Engineer: The target is a GNAT family acetyltransferase from Bacillota, and the site is a helical face with neighbouring strands and loops.

The target sequence is: MMIREYKPDDCVFLAQLFYDTVHTINAKDYTKEQLDVWATGTVDLNEWNRTFLDHTTLVAVDNGVIVGFADLDGKGYLDRLYVHKDYQGKGIATALSNELERRAKEEVVCFKTEASITAKLFFEKIGYTVQAKQIVVRGGVPLTNFKMIKDKDVINRSSITKR

The starting binder, a nanobody, is: QVQLVESGGGLVQAGGSLRLSCAASESLSDSYLVGWFRQAPGPEREFVATINWRNGVTYYRNSVKGRFTISRDNAKNTVYLQMNNMKPEDTAVYYCAAMDLKLTDDYEKNAYWGQGTQVTVSS

This is the structural model for those sequences.
């Protein structure tokens, strides 16, 4: 398994991966109606490509298969993190998250995300804490997620503060 | 091994419609993403539309969204591209592709490609 930077040709395959993962993996925690408004099957590939190019976006590849992707904006917001439905539990999400954090701009002092019910325990395991439970309405359908935050380690904070 | 044959290309006036067909020589597995790419003068093929063979999920290039519709007939192993409200910038050779979702890192090398069909939109 290797991690590389996103390229525009990946976009359609990331959309496929996203759709399949939401409708299989997240199905244990969300109703079909909720899944349908979350992953509609008609994402705007132009908008996705634009945001992927604006963000630090990484793709995990295993034996010629795109098995995951994640993107982090310039302010430390983890926008997307998805792992291929057939490659769960293999450390891919951890590897993507760690590499994004390593590449984050020096001025970023904390990471933020809005985690699904399904992903909450994963984010807690890698050092995020829940700040708020919230309901986000998409197409008139309420979905529960969690605002979560992860502070950089104390050594990084001390270094930034002393400089 | 899989042969893809495109048909339905031709000359159409701006604002007109054409319907492309792509027939596969054998049944495609559920692991395939099937679609259309096009090449105007220049070295690169560009994405137009795809349909997932298993679940029917479709994606479109933004410039064709709302004008083009991709569909499939699994019994005939055929994918269709209905092109409406055509514009001169849609002029290109249109290629059908069957892309294995188990080999996505270099899809252009690993996909099956048709021979192409010319579409010309006159103003």
């Amino acid at each position: 398994m290797m991690i590389r930077e996103y390229k525009p040709d990946d976009c359609v395959f990331l959309a496929q991966l996203f759709y399949d993962t939401v409708h299989t993996i997240n199905a244990k925690d969300y109703t079909k109606e909720q899944l349908d408004v979350w992953a509609t099957g008609t994402v705007d590939l132009n908008e996705w490509n634009r945001t992927f190019l604006d963000h630090t976006t990484l793709v995990a590849v295993d034996n010629g298969v795109i098995v995951g992707f994640a993107d982090l904006d310039g302010k430390g917001y983890l926008d997307r993190l998805y792992v291929h439905k057939d490659y769960q539990g293999k450390g891919i999400a951890t590897a993507l998250s760690n590499e994004l954090e390593r590449r984050a701009k020096e001025e970023v002092v904390c990471f933020k995300t809005e985690a699904s019910i399904t992903a909450k325990l994963f984010f807690e395991k890698i050092g995020y804490t829940v700040q708020a439970k919230q309901i986000v309405v998409r197409g008139g359908v309420p979905l529960t997620n969690f605002k979560m935050i992860k502070d950089k380690d104390v050594i990084n904070r001390s270094s930034i503060t002393k400089r | 091994q899989v042969q893809l044959v495109e048909s339905g290309g031709g000359l159409v006036q701006a604002g007109g419609s054409l319907r492309l067909s792509c027939a596969a020589s054998e049944s495609l597995s559920d692991s395939y993403l099937v679609g259309w790419f096009r090449q105007a003068p220049g070295p690169e093929r560009e994405f137009v539309a795809t349909i997932n063979w298993r679940n029917g999920v479709t994606y479109y290039r933004n410039s064709v969204k709302g004008r083009f519709t991709i569909s499939r007939d699994n019994a005939k192993n055929t994918v269709y591209l209905q092109m409406n409200n055509m514009k001169p910038e849609d002029t290109a050779v249109y290629y059908c592709a069957a892309m294995d979702l188990k080999l996505t890192d270099d899809y252009e090398k690993n996909a099956y490609w048709g021979q192409g069909t010319q579409v010309t939109v006159s103003s």

Analyst: The structures and binding effects are computed rather than measured, and may be mistaken. Numbering runs sequentially along each chain, without an antibody scheme.

The binder's L33 in CDR1 and M99, L101, T104 and Y107 in CDR3 gather around target F13. In CDR2, Y59 lies between that helix and the target's G41 to V43 loop.

Engineer: Does the Y59H+T104A+D105N variant enhance binding?

Analyst: No, it greatly reduces predicted binding, and no reliable pose emerges. Binder Y59 hydrogen-bonds to the backbone of target A15, T104 to that of target I66, and D105 forms a salt bridge with target R4. The variant removes two hydroxyls and the charge, and any of those losses could matter.

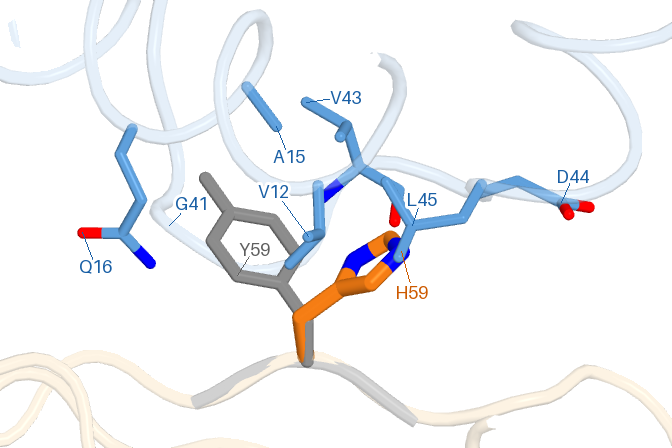
Y59H overlaid on the earlier pose, with the old side chain gray, the new one orange, and target residues including A15, Q16 and V43 blue. These views use one predicted model apiece and draw its polar contacts as dashes; the text counts only contacts that most of the models share.

Engineer: Should T104D+A111S be considered a downgrade from the incumbent, our best design so far?

Analyst: Yes, a large predicted downgrade. Binder A111 has no steady target contact, so suspicion falls on position 104. Aspartate would put a charge against the hydrophobic F13 and I66 of the target, though the variant's placement is uncertain.

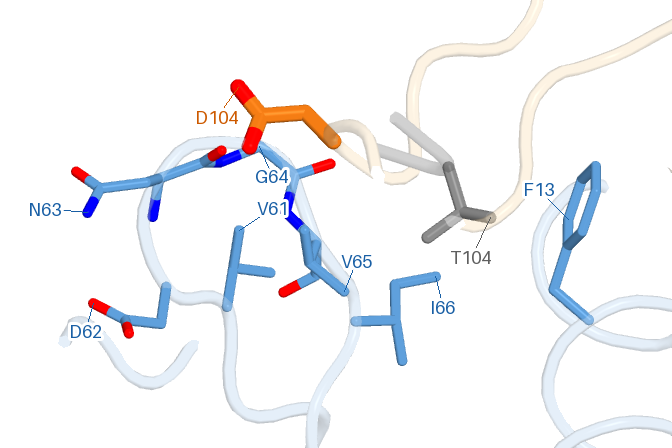
T104D overlaid on the earlier pose, near target F13, G64 and I66.

Engineer: Give me a call on R54N+T104S+D105Y: keep, cut, or indifferent?

Analyst: Cut; predicted binding worsens. Binder R54 pairs with target D20, and D105 with target R4. Neutral replacements cannot keep those salt bridges, and tyrosine may crowd the target's G64 loop. With no dependable pose, the blame stays unassigned.

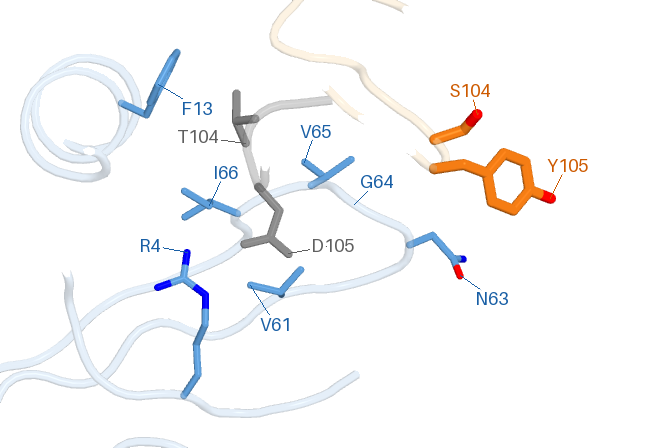
D105Y and T104S overlaid on the earlier pose, near target R4, F13 and G64.

Engineer: Does T50Y+V57Y disrupt association with the target?

Analyst: Yes, modelled association is weaker. Binder T50 only grazes target V12, while V57 rests against target Y19 and G41. Two aromatic rings may need more room than these positions offer, but the pose is too uncertain to show a clash.

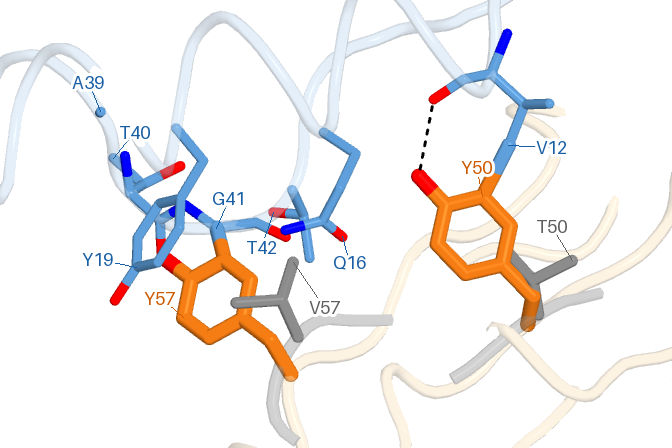
V57Y and T50Y with target V12, Y19 and G41.

Engineer: Does R54K+T58S+T104S strengthen binding?

Analyst: Yes, it strengthens predicted binding and replaces the starting design as incumbent. Binder S104 keeps threonine's packing against target F13 and I66 and its hydrogen bonds to the target backbone at G64 and I66. Binder S58 still just brushes target G41, and N52 gains packing against target Q16.

Binder K54 loses the salt bridge to target D20, so that pairing appears dispensable. These contacts don't clearly explain the gain, but they make D105Y the likelier culprit in the earlier variant containing T104S.

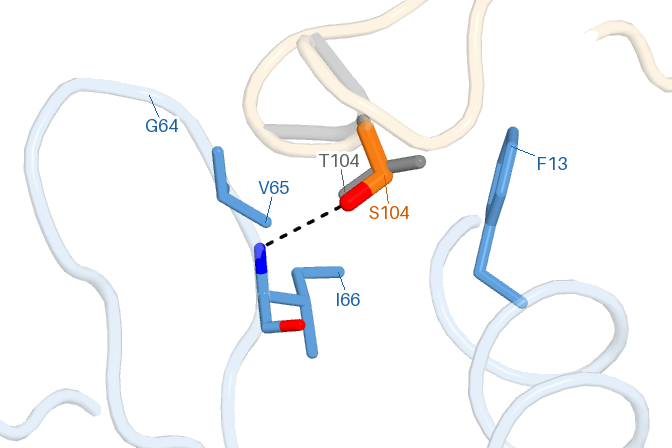
T104S with target F13, G64, V65 and I66.

Engineer: Up, down, or flat: how does T50Y+M99W affect binding?

Analyst: Down sharply, by prediction, with no trustworthy pose. In the incumbent, T50 sits against target V12 and M99 against target F13, and both replacements add bulk. Both variants containing T50Y fare poorly, which suggests limited space there, although neither isolates it.

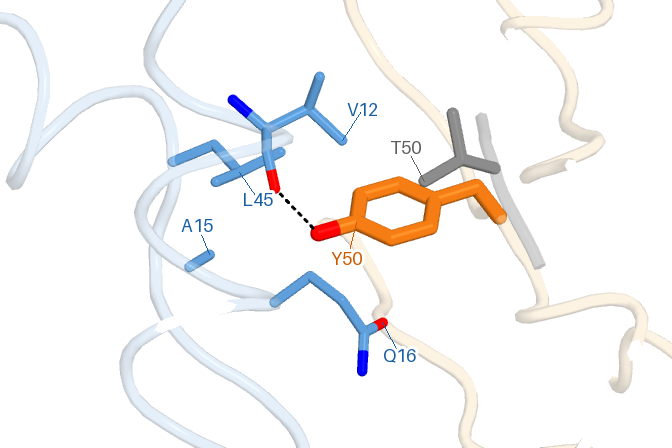
T50Y with target V12, A15, Q16 and L45.

Engineer: Does V57L+S104D+D105L enhance binding?

Analyst: No, computed binding falls steeply, and the binder has no settled placement. Its negative charge moves from 105, where it meets target R4, to 104, beside target F13 and I66. That plausibly trades a salt bridge for a poorly solvated charge. Binder L57 may also fit differently against target Y19.

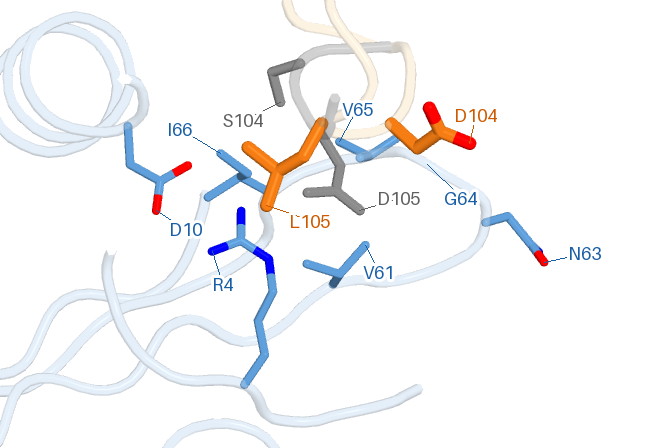
D105L and S104D overlaid on the earlier pose, near target R4, G64 and I66.

Engineer: Is L33S+S104L+D105E a downgrade from the incumbent?

Analyst: Yes, a severe one in the prediction. Serine offers less surface than binder L33 for target V12, F13 and Q16, and leucine at 104 has no side-chain hydrogen-bond donor. Glutamate keeps the charge at 105 but may be too long for the fit beside target R4. No reliable pose is available to test these inferences.

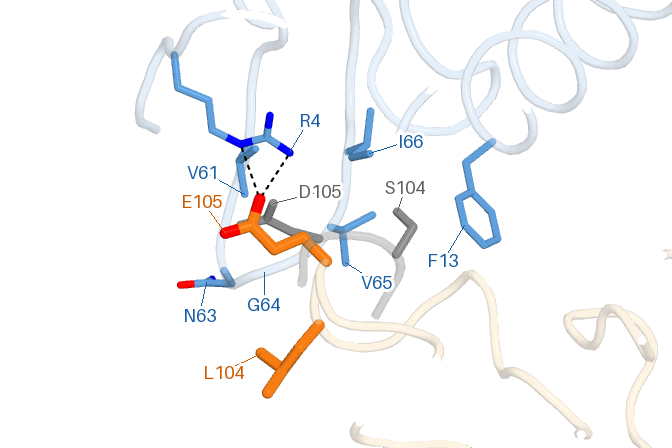
D105E and S104L with target R4, F13 and I66.

Engineer: Your call on L101V+Y107W: keep, cut, or indifferent?

Analyst: Cut; expected binding is much worse. Binder L101 and Y107 both lean on target F13, and Y107 also meets target D9. Shortening one and enlarging the other could spoil the fit around that ring, though the new arrangement is unresolved.

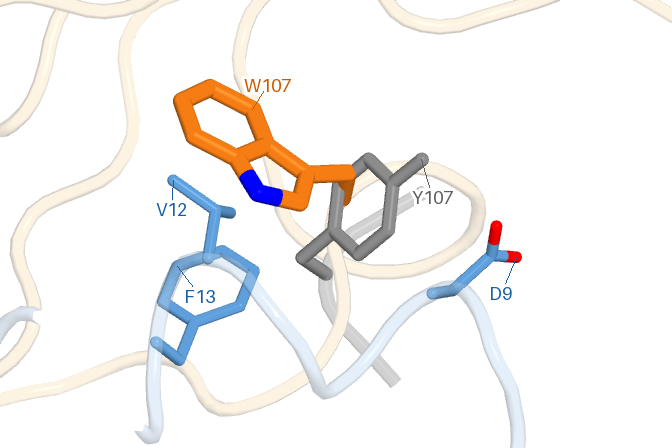
Y107W overlaid on the earlier pose, near target D9, V12 and F13.

Engineer: Does S104D+D105N+Y107H disrupt association?

Analyst: Yes, predicted association is badly disrupted, leaving no clear pose. Binder N105 lacks the charge for target R4, and H107 offers target F13 a smaller ring. Aspartate at 104 again accompanies a large loss, though always alongside other substitutions.

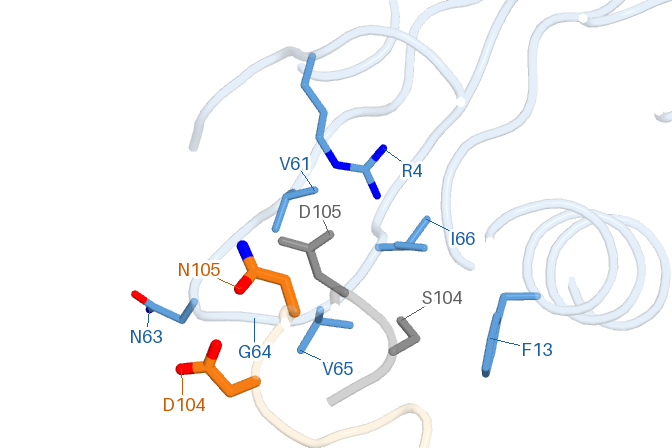
D105N and S104D overlaid on the earlier pose, near target R4, F13 and G64.

Engineer: Does L103K+S104N strengthen binding?

Analyst: Yes, predicted binding is far stronger, and this becomes the incumbent. Like serine, binder N104 nestles against target F13 and I66 and hydrogen-bonds to the target backbone at G64 and I66. Its neutral amide can donate a hydrogen bond, which aspartate cannot.

Binder K103 only skims target G64, as leucine does, so it may simply suit an exposed position. Binder D105 also no longer sits close to the like-charged target D10. That could help, but the contacts hardly account for so large a gain, and neither substitution can take sole credit.

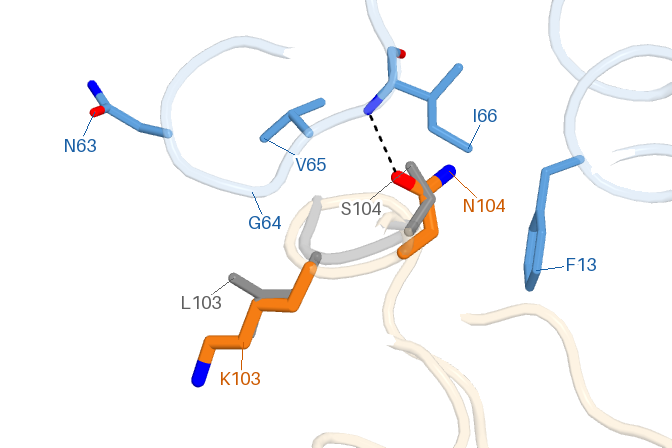
S104N and L103K with target F13, G64 and I66.

Engineer: Up, down, or flat for Y59W+L101S+N104G?

Analyst: Far down in the prediction, with the docking uncertain. Tryptophan may overfill binder Y59's place between the target's helix and loop. Meanwhile, serine at 101 and glycine at 104 strip away side-chain surface that covers target F13.

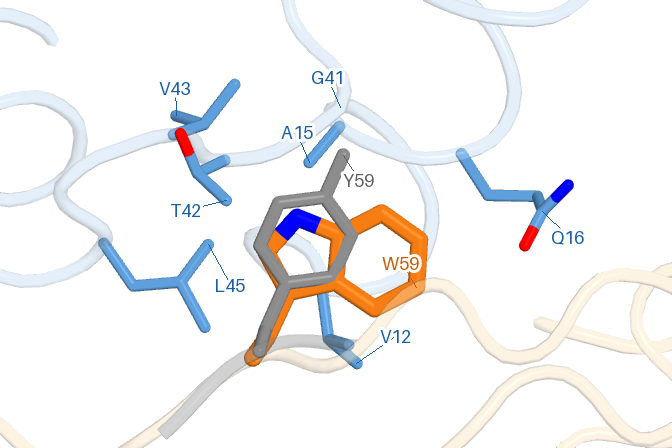
Y59W with target V12, Q16, V43 and L45.

Engineer: Does Y59A+K102R+N104T enhance binding?

Analyst: No, it greatly reduces modelled binding. Alanine removes the binder ring that contacts target V12, A15, Q16 and the adjacent loop. Binder K102 is only in glancing contact with target G64 and V65, and threonine fits at 104 in the starting design. Y59A is therefore a strong suspect, but giving up N104 may cost too, and no firm pose settles it.

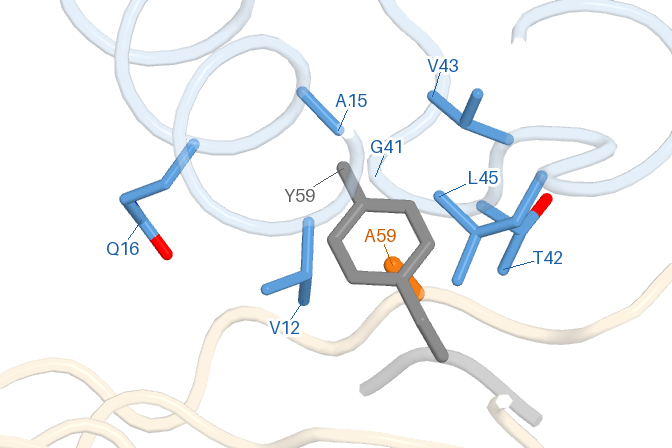
Y59A with target V12, A15, Q16 and V43.

Engineer: Should Y59F+N104K count as a downgrade?

Analyst: Yes, a large predicted downgrade, without a credible pose. Phenylalanine keeps binder Y59's ring, and the incumbent already lacks the hydrogen bond to target A15. That points toward the long, charged lysine beside target F13 and I66, although a role for the tyrosine hydroxyl remains possible.

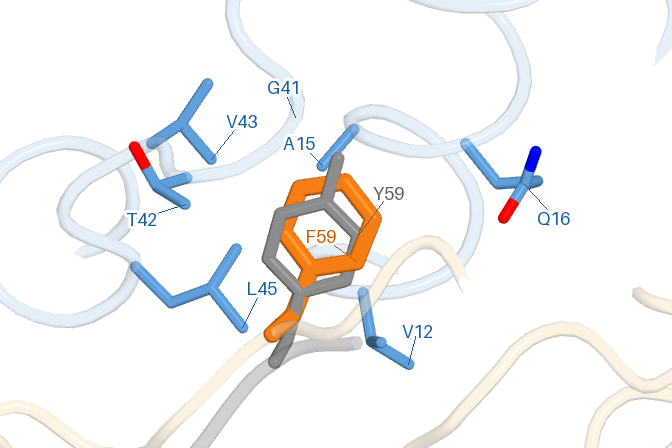
Y59F with target V12, A15, Q16 and V43.

Engineer: Give me a call on L33M+T50V: keep, cut, or indifferent?

Analyst: Keep; predicted binding improves, making this the incumbent. Binder M33 retains target F13 and Q16 but lets go of V12, which binder V50 touches more lightly than threonine does. Elsewhere, binder F47 gains packing against target V12, L101 against target Q16, and D105 adds a backbone hydrogen bond with target K7.

Binder N52 loses its hydrogen bond to target Q16, and Y59 its contact with target G41 and T42. The interface may be settling into a better fit, but the two substitutions' contributions can't be separated.

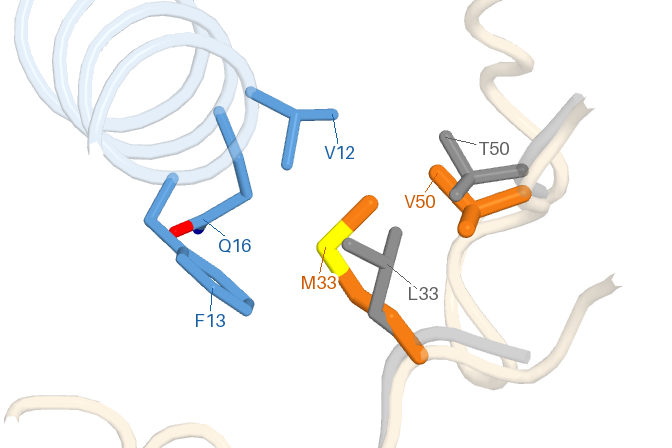
L33M and T50V with target V12, F13 and Q16.

Engineer: Which design is best overall?

Analyst: This incumbent, carrying L33M+T50V+R54K+T58S+L103K+T104N relative to the start. Its predicted binding is far better, and its interface is modelled with confidence.

Its sequence is: QVQLVESGGGLVQAGGSLRLSCAASESLSDSYMVGWFRQAPGPEREFVAVINWKNGVSYYRNSVKGRFTISRDNAKNTVYLQMNNMKPEDTAVYYCAAMDLKKNDDYEKNAYWGQGTQVTVSS

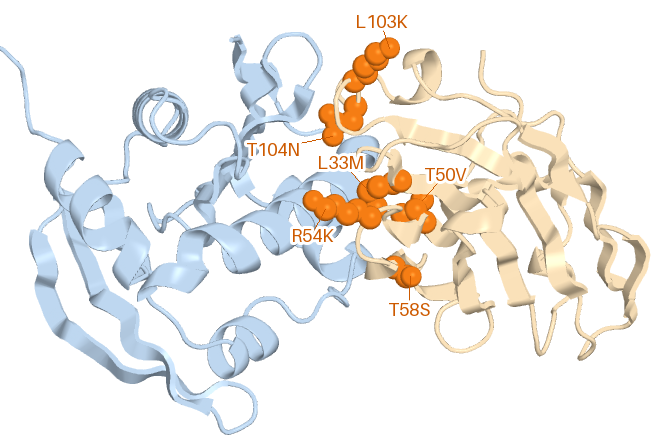
The whole final complex, with the target pale blue, the binder pale orange, and side chains that differ from the start as orange spheres.

Engineer: What does this target want from a binder?

Analyst: The predictions favor a hydrophobic collar around target F13, supplied by binder M33, M99, L101 and Y107. Beside it, they favor a compact, neutral hydrogen-bond donor at 104, with asparagine in the best design, and aspartate at 105 facing target R4. Both positions pair their backbones with target G64.

Across the site, they favor keeping binder Y59 against target V12, A15, Q16 and V43. Support comes from hydrophobic F47 on target V12 and L45, V57 on target Y19, and polar N62 bonding to target D44. A salt bridge to target D20 appears optional.

They disfavor charge or a bulky hydrophobe at binder 104, replacing D105 or Y59, tyrosine at 50, and trimming the collar or adding tryptophan to it. Every variant combines substitutions, so each of these preferences remains an inference.